Reviewing a minibinder against an ORF6N domain-containing protein

The target is an ORF6N domain-containing protein from Bacteroidales.

Target sequence: MDLQIIQNKIFEVRGYRVMLDLHLAELYQVETRALKQAVKRNIDRFPSDFMFELNKDEWLGLITNCDKFPDNIRHTPTPPMAFTEQG

Starting binder sequence: SEDEIVKELVEIIKKIGREGFGKIDKADLVRLLEIIKKFVKSKEGKFSDDDKDFLTSLIVYLRVIIAFMPEDEEELKEEIEEVIEELKKILQ

All structures and effects on binding here are predictions, not measurements, and may be mistaken.

The first trial puts phenylalanine in place of the binder's Ile13 and glutamine in place of Val60, and the modelled interface deteriorates. Ile13, on helix 1, rests against the target's Phe46, while Val60, on helix 3, sits among the target's Leu35, Val39 and Phe83. The variant cannot be placed reliably. Extra bulk or a long polar side chain may disturb these hydrophobic contacts. The starting design remains the template, the best design so far and the basis for further swaps.

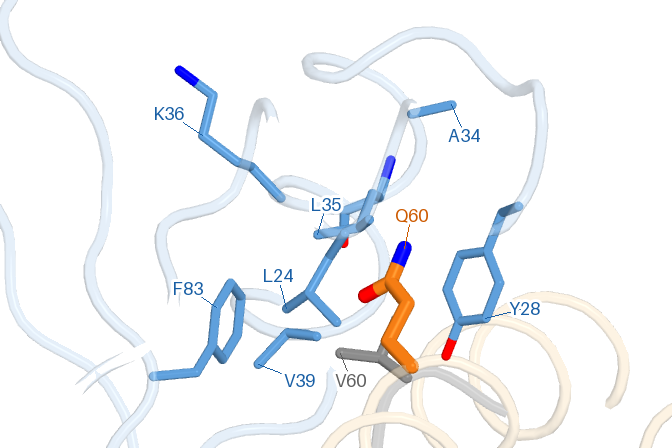
Glutamine (orange) in place of Val60 (gray), overlaid on the earlier pose, with target residues including Leu35, Val39 and Phe83 in blue. In every panel, a dashed line is a polar contact in that particular model; the discussion ignores those that don't recur across predictions.

With leucine in place of Ile13 alone, the modelled interface also deteriorates. Isoleucine's contact with the target's Phe46 gives way to an uncertain pose. The two side chains are equal in size, so the position of the branch may matter.

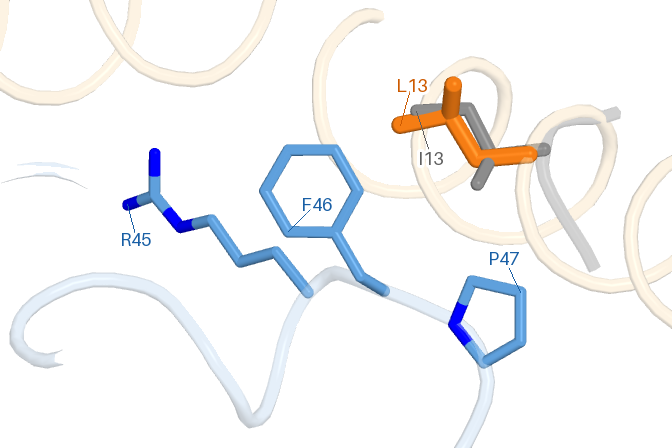
Leucine in place of Ile13, near the target's Arg45, Phe46 and Pro47.

Threonine in place of Tyr61, on helix 3, makes the modelled interface deteriorate. The tyrosine lies against the target's Phe46 and Phe50. No dependable pose emerges with threonine, which is probably too short to replace a ring in this aromatic cluster.

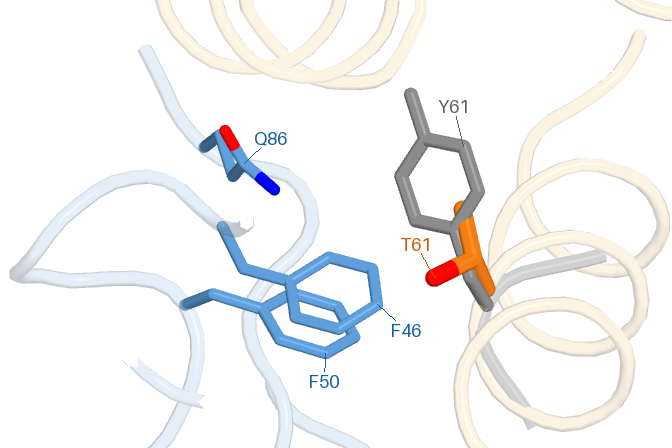
Threonine in place of Tyr61, overlaid on the earlier pose beside the target's Phe46, Phe50 and Gln86.

The next trial combines phenylalanine in place of Val10 with tyrosine in place of Phe54, and the modelled interface deteriorates. Val10 on helix 1 and Phe54 on helix 3 both meet the target's Arg45, and Phe54 also reaches its Asn42. Both swaps add bulk, so crowding is plausible, but the variant's placement is too uncertain to show it.

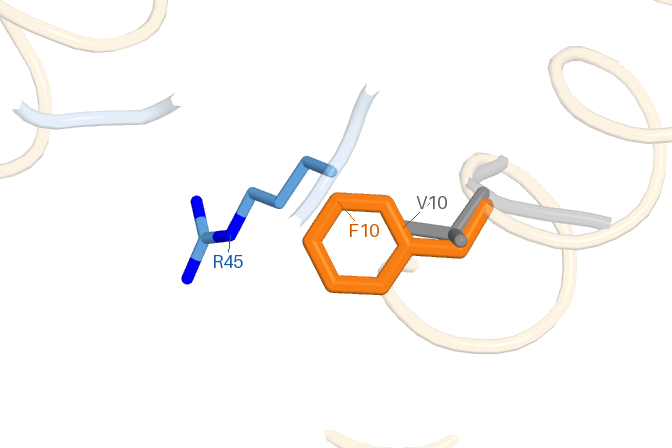
Phenylalanine in place of Val10, overlaid on the earlier pose next to the target's Arg45.

Given tyrosine in place of Thr56 and glutamate in place of Val64, both on helix 3, the modelled interface deteriorates. Thr56 touches the target's Ala38, and Val64 fits against its Leu24, Phe50 and Phe83. The new contacts cannot be established. Burying a charge in that hydrophobic patch is likely to be costly, though the large tyrosine could also contribute.

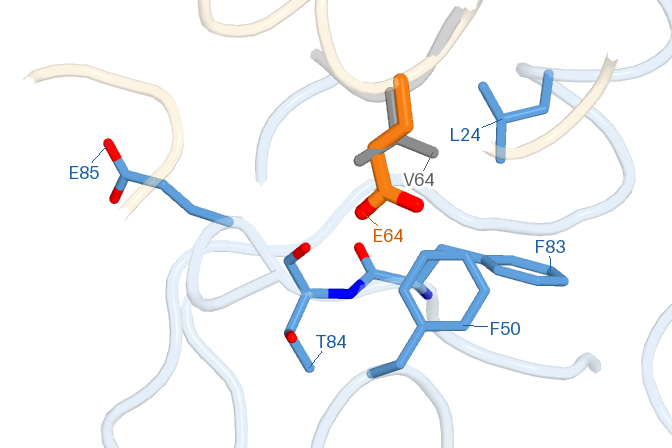
Glutamate in place of Val64, with the target's Leu24, Phe50 and Phe83.

Isoleucine in place of Thr56 comes with valine in place of Glu74, and the modelled interface improves greatly. Ile56 touches the target's Ala38 as threonine does, while position 74, on helix 4, has no lasting target contact before or after. Elsewhere, the binder's Asp53 gains the target's Ala38, and the binder's Phe68 gains the target's Met19. A wholly nonpolar side chain may suit the alanine's methyl group better, but an indirect effect of Val74 cannot be excluded. Both swaps enter the template.

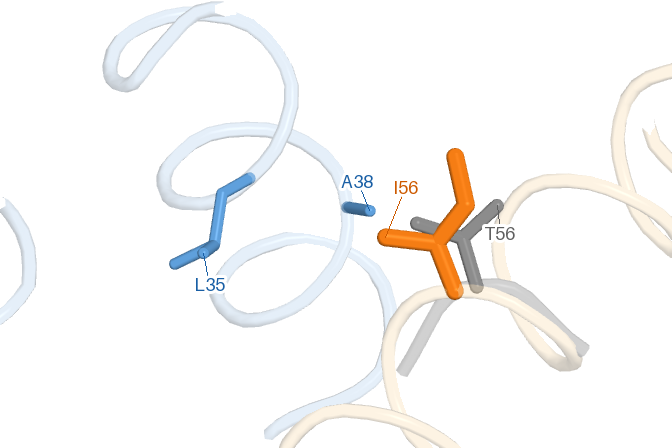
Isoleucine in place of Thr56, beside the target's Leu35 and Ala38.

With isoleucine in place of Phe68 and leucine in place of Glu71, the modelled interface deteriorates sharply. Phe68, on helix 3, spreads across the target's Ile10, Arg17, Val18, Met19, Thr84 and Glu85, whereas Glu71, in the following loop, only grazes its Leu3 and Gln7. Losing the broad ring seems the likelier cause, although the swaps are not separated and the variant has no trustworthy placement.

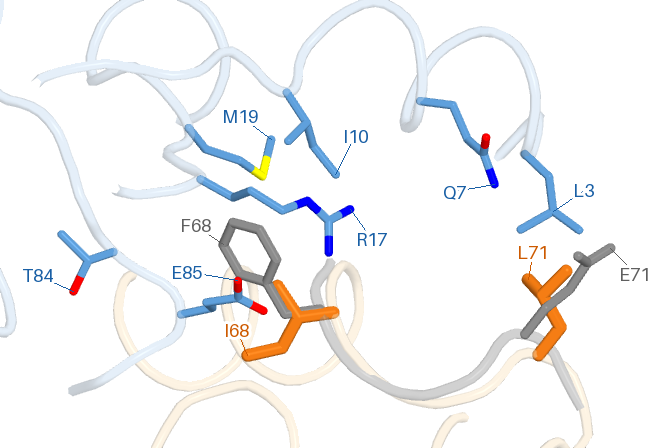
Isoleucine in place of Phe68 and leucine in place of Glu71, overlaid on the earlier pose near the target's Leu3, Gln7, Ile10 and Met19.

Histidine in place of Phe21, together with glutamate in place of Phe54, causes a large deterioration in the modelled interface. Phe21, in the loop after helix 1, touches the target's Phe50, Glu85 and Gly87, with a hydrogen bond between its backbone and that of Glu85. Phe54 lies along the target's Asn42 and Arg45. Glutamate could in principle pair with that arginine, but the pose is unresolved, and either lost phenyl ring might account for the result.

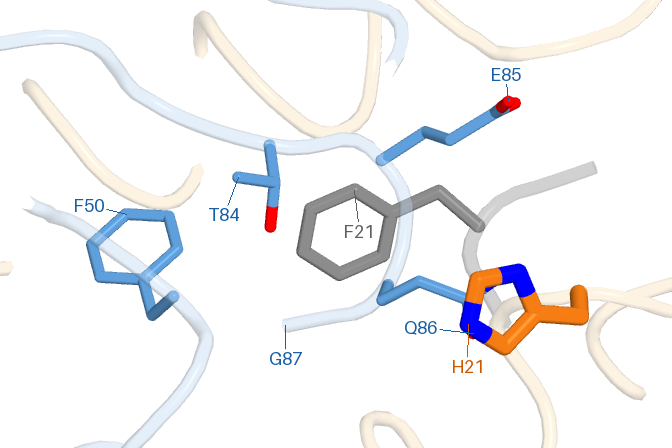
Histidine in place of Phe21, overlaid on the earlier pose by the target's Phe50, Glu85 and Gly87.

When the binder carries valine in place of Ile24 and alanine in place of Ser57, the modelled interface deteriorates markedly. Ile24 is a loop residue with no persistent target contact, while Ser57, on helix 3, nestles against the target's Val39 and Phe46. The variant cannot be positioned with confidence. The serine hydroxyl or the loop's internal packing may matter, but the contacts do not explain so large an effect.

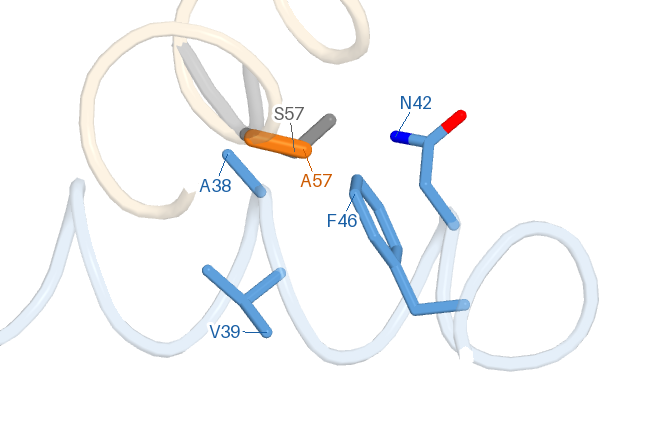
Alanine in place of Ser57, overlaid on the earlier pose among the target's Ala38, Val39, Asn42 and Phe46.

Serine in place of Phe21 improves the modelled interface. The serine gives up the target's Phe50 and Gly87 but stays against its Glu85, where a different hydrogen bond replaces the one between backbones. The binder's Leu58 also comes to touch the target's Phe46. A small polar residue may suit the glutamate and let the neighbouring surfaces settle together. Ser21 joins the template.

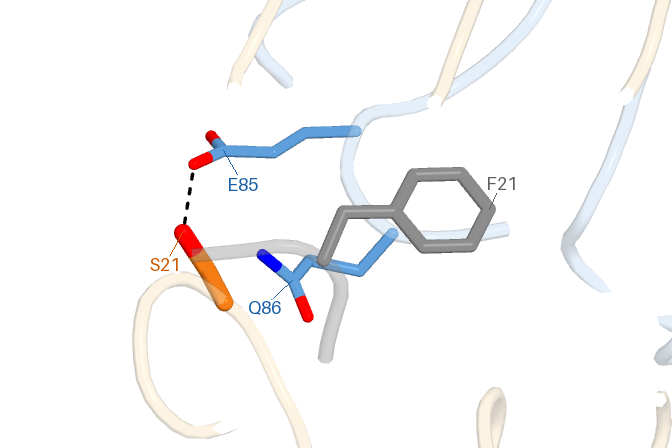
Serine in place of Phe21 near the target's Glu85 and Gln86, with the old binder overlaid on the new pose.

Pairing histidine in place of Ser21 with aspartate in place of Glu71 makes the modelled interface deteriorate. His21 touches the target's Phe50 and Glu85 and trades serine's hydrogen bond for bonds to the backbone of its Thr84 and Glu85. The binder's Glu71 now hydrogen-bonds to the target's Gln7, and Asp71 does the same. The contacts look richer and do not explain the decline.

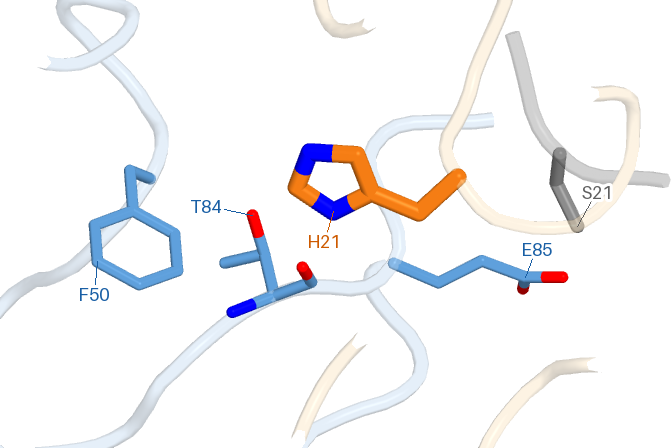
Histidine in place of Ser21 near the target's Phe50, Thr84 and Glu85, with the old binder overlaid on the new pose.

With isoleucine in place of Val10 and phenylalanine in place of Ser21, the modelled interface again deteriorates. Ile10 keeps valine's contact with the target's Arg45. Phe21 recovers its former contacts, and both it and the binder's Phe68 pick up the target's Thr84. However, the binder's Lys14 loses a hydrogen bond to the backbone of the target's Asp44, and Leu58 leaves the target's Phe46. This fits the earlier preference for serine, suggesting that a ring here costs contacts elsewhere, though Ile10 may share responsibility.

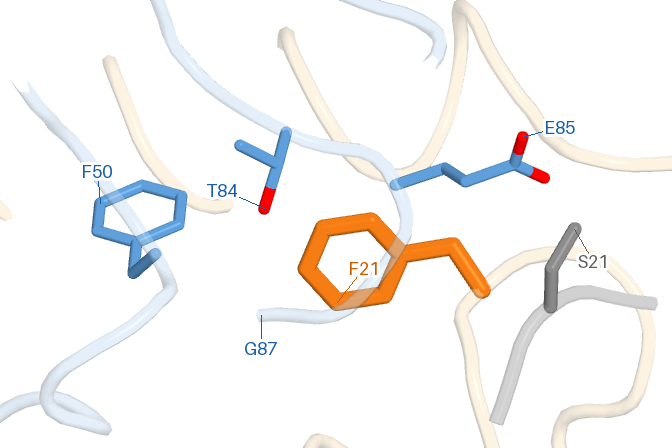
Phenylalanine in place of Ser21 near the target's Phe50, Thr84, Glu85 and Gly87, with the old binder overlaid on the new pose.

Threonine in place of Val60 brings an improvement in the modelled interface. Similar to valine in shape, it stays against the target's Leu35, Val39 and Phe83, leaves its Tyr28, and adds a hydrogen bond to the Leu35 backbone. That bond probably offsets the cost of burying a hydroxyl. Farther away, the target's Gly87 gains backbone hydrogen bonds with the binder's Ile16 and Gly20 and contact with Glu19, while the binder's Ile59 and Val64 part from the target's Tyr28 and Leu24, respectively. The template takes on Thr60.

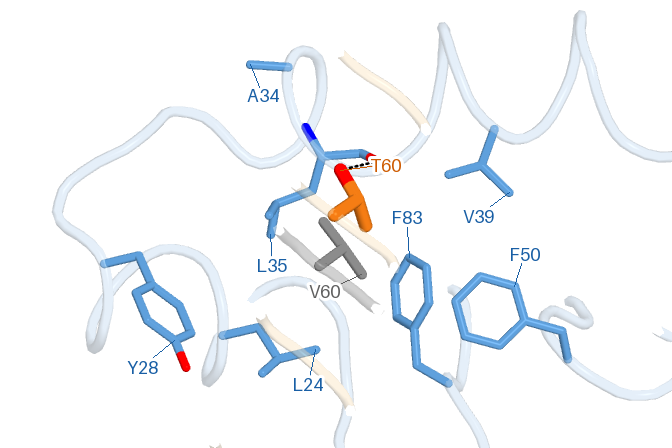
Threonine in place of Val60, among the target's Tyr28, Leu35, Val39 and Phe83.

Arginine in place of Ala67, on helix 3, makes the modelled interface deteriorate severely. The alanine sits against the target's Met19, and the arginine variant yields no credible pose. A long, charged side chain probably fits poorly in this hydrophobic spot.

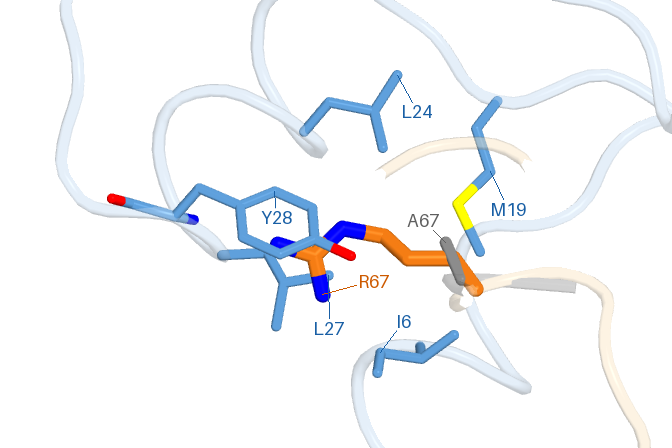
Arginine in place of Ala67, overlaid on the earlier pose near the target's Ile6, Met19, Leu24, Leu27 and Tyr28.

With lysine in place of Phe54, the modelled interface deteriorates greatly. The ring that meets the target's Asn42 and Arg45 is gone, and the binder's placement becomes uncertain. Lysine offers no flat face and may also repel the arginine.

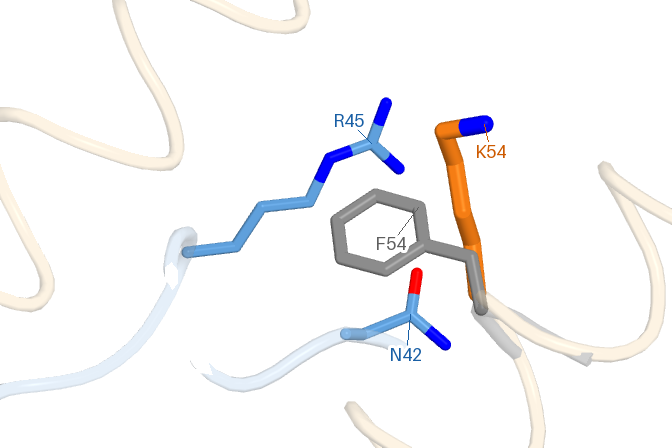
Lysine in place of Phe54, overlaid on the earlier pose beside the target's Asn42 and Arg45.

Leucine in place of Phe54 likewise produces a steep deterioration in the modelled interface. Leucine only brushes the target's Asn42 and Arg45, where phenylalanine rests against them. The binder's Ile16, Glu19 and Gly20 lose the target's Gly87, although its Val64 regains the target's Leu24. Hydrophobicity alone seems insufficient, and the ring's reach and flatness probably matter.

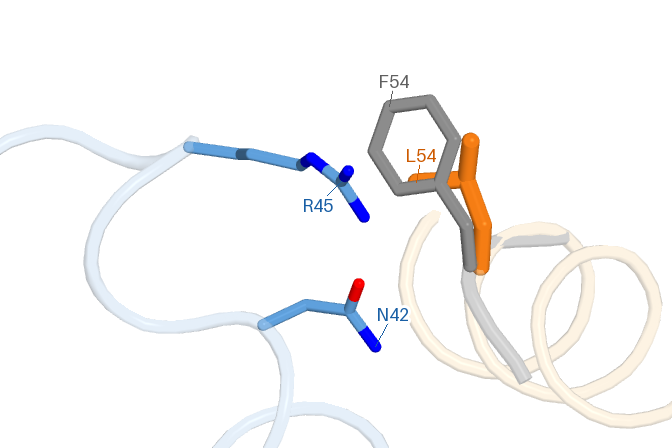
Leucine in place of Phe54, beside the target's Asn42 and Arg45.

The best design overall has serine in place of Phe21, isoleucine in place of Thr56, threonine in place of Val60 and valine in place of Glu74. Its modelled interface is greatly improved over the start and is predicted with confidence.

Final binder sequence: SEDEIVKELVEIIKKIGREGSGKIDKADLVRLLEIIKKFVKSKEGKFSDDDKDFLISLITYLRVIIAFMPEDEVELKEEIEEVIEELKKILQ

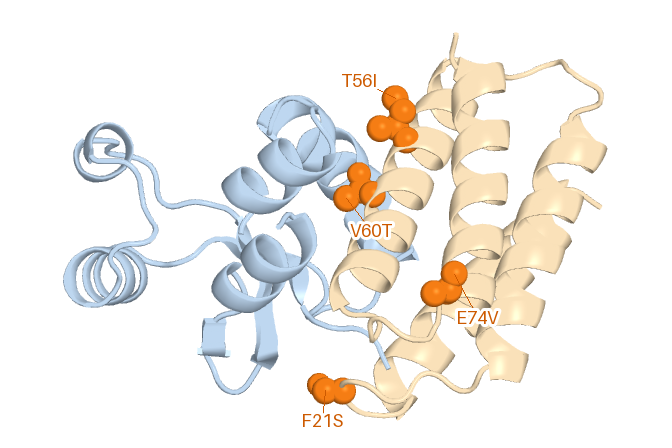
The whole final complex, with the target pale blue, the binder pale orange and the side chains that differ from the start as orange spheres.

For this target, the predictions favor an interface carried by the binder's helix 3. They favor phenylalanine at 54 against the target's Asn42 and Arg45, tyrosine at 61 against its Phe46 and Phe50, threonine at 60 bonding to its Leu35 backbone, and a small alanine at 67 against its Met19. Outside that helix, they prefer isoleucine at 13 and a small serine at 21. Ser21 has no steady target contact in the final model, so its benefit may lie in removing bulk. The binder's Ile56, Ser57, Val64, Phe68 and Val74 are worth keeping, though their support comes only from paired swaps.

The predictions disfavor leucine at 13, lysine or leucine at 54, threonine at 61, arginine at 67 and phenylalanine at 21. Less certainly, they argue against histidine at 21, glutamine at 60, a charge at 64 and losing the ring at 68. Overall, they favor closely fitted nonpolar and aromatic side chains, with small polar groups where a hydrogen-bond partner is within reach.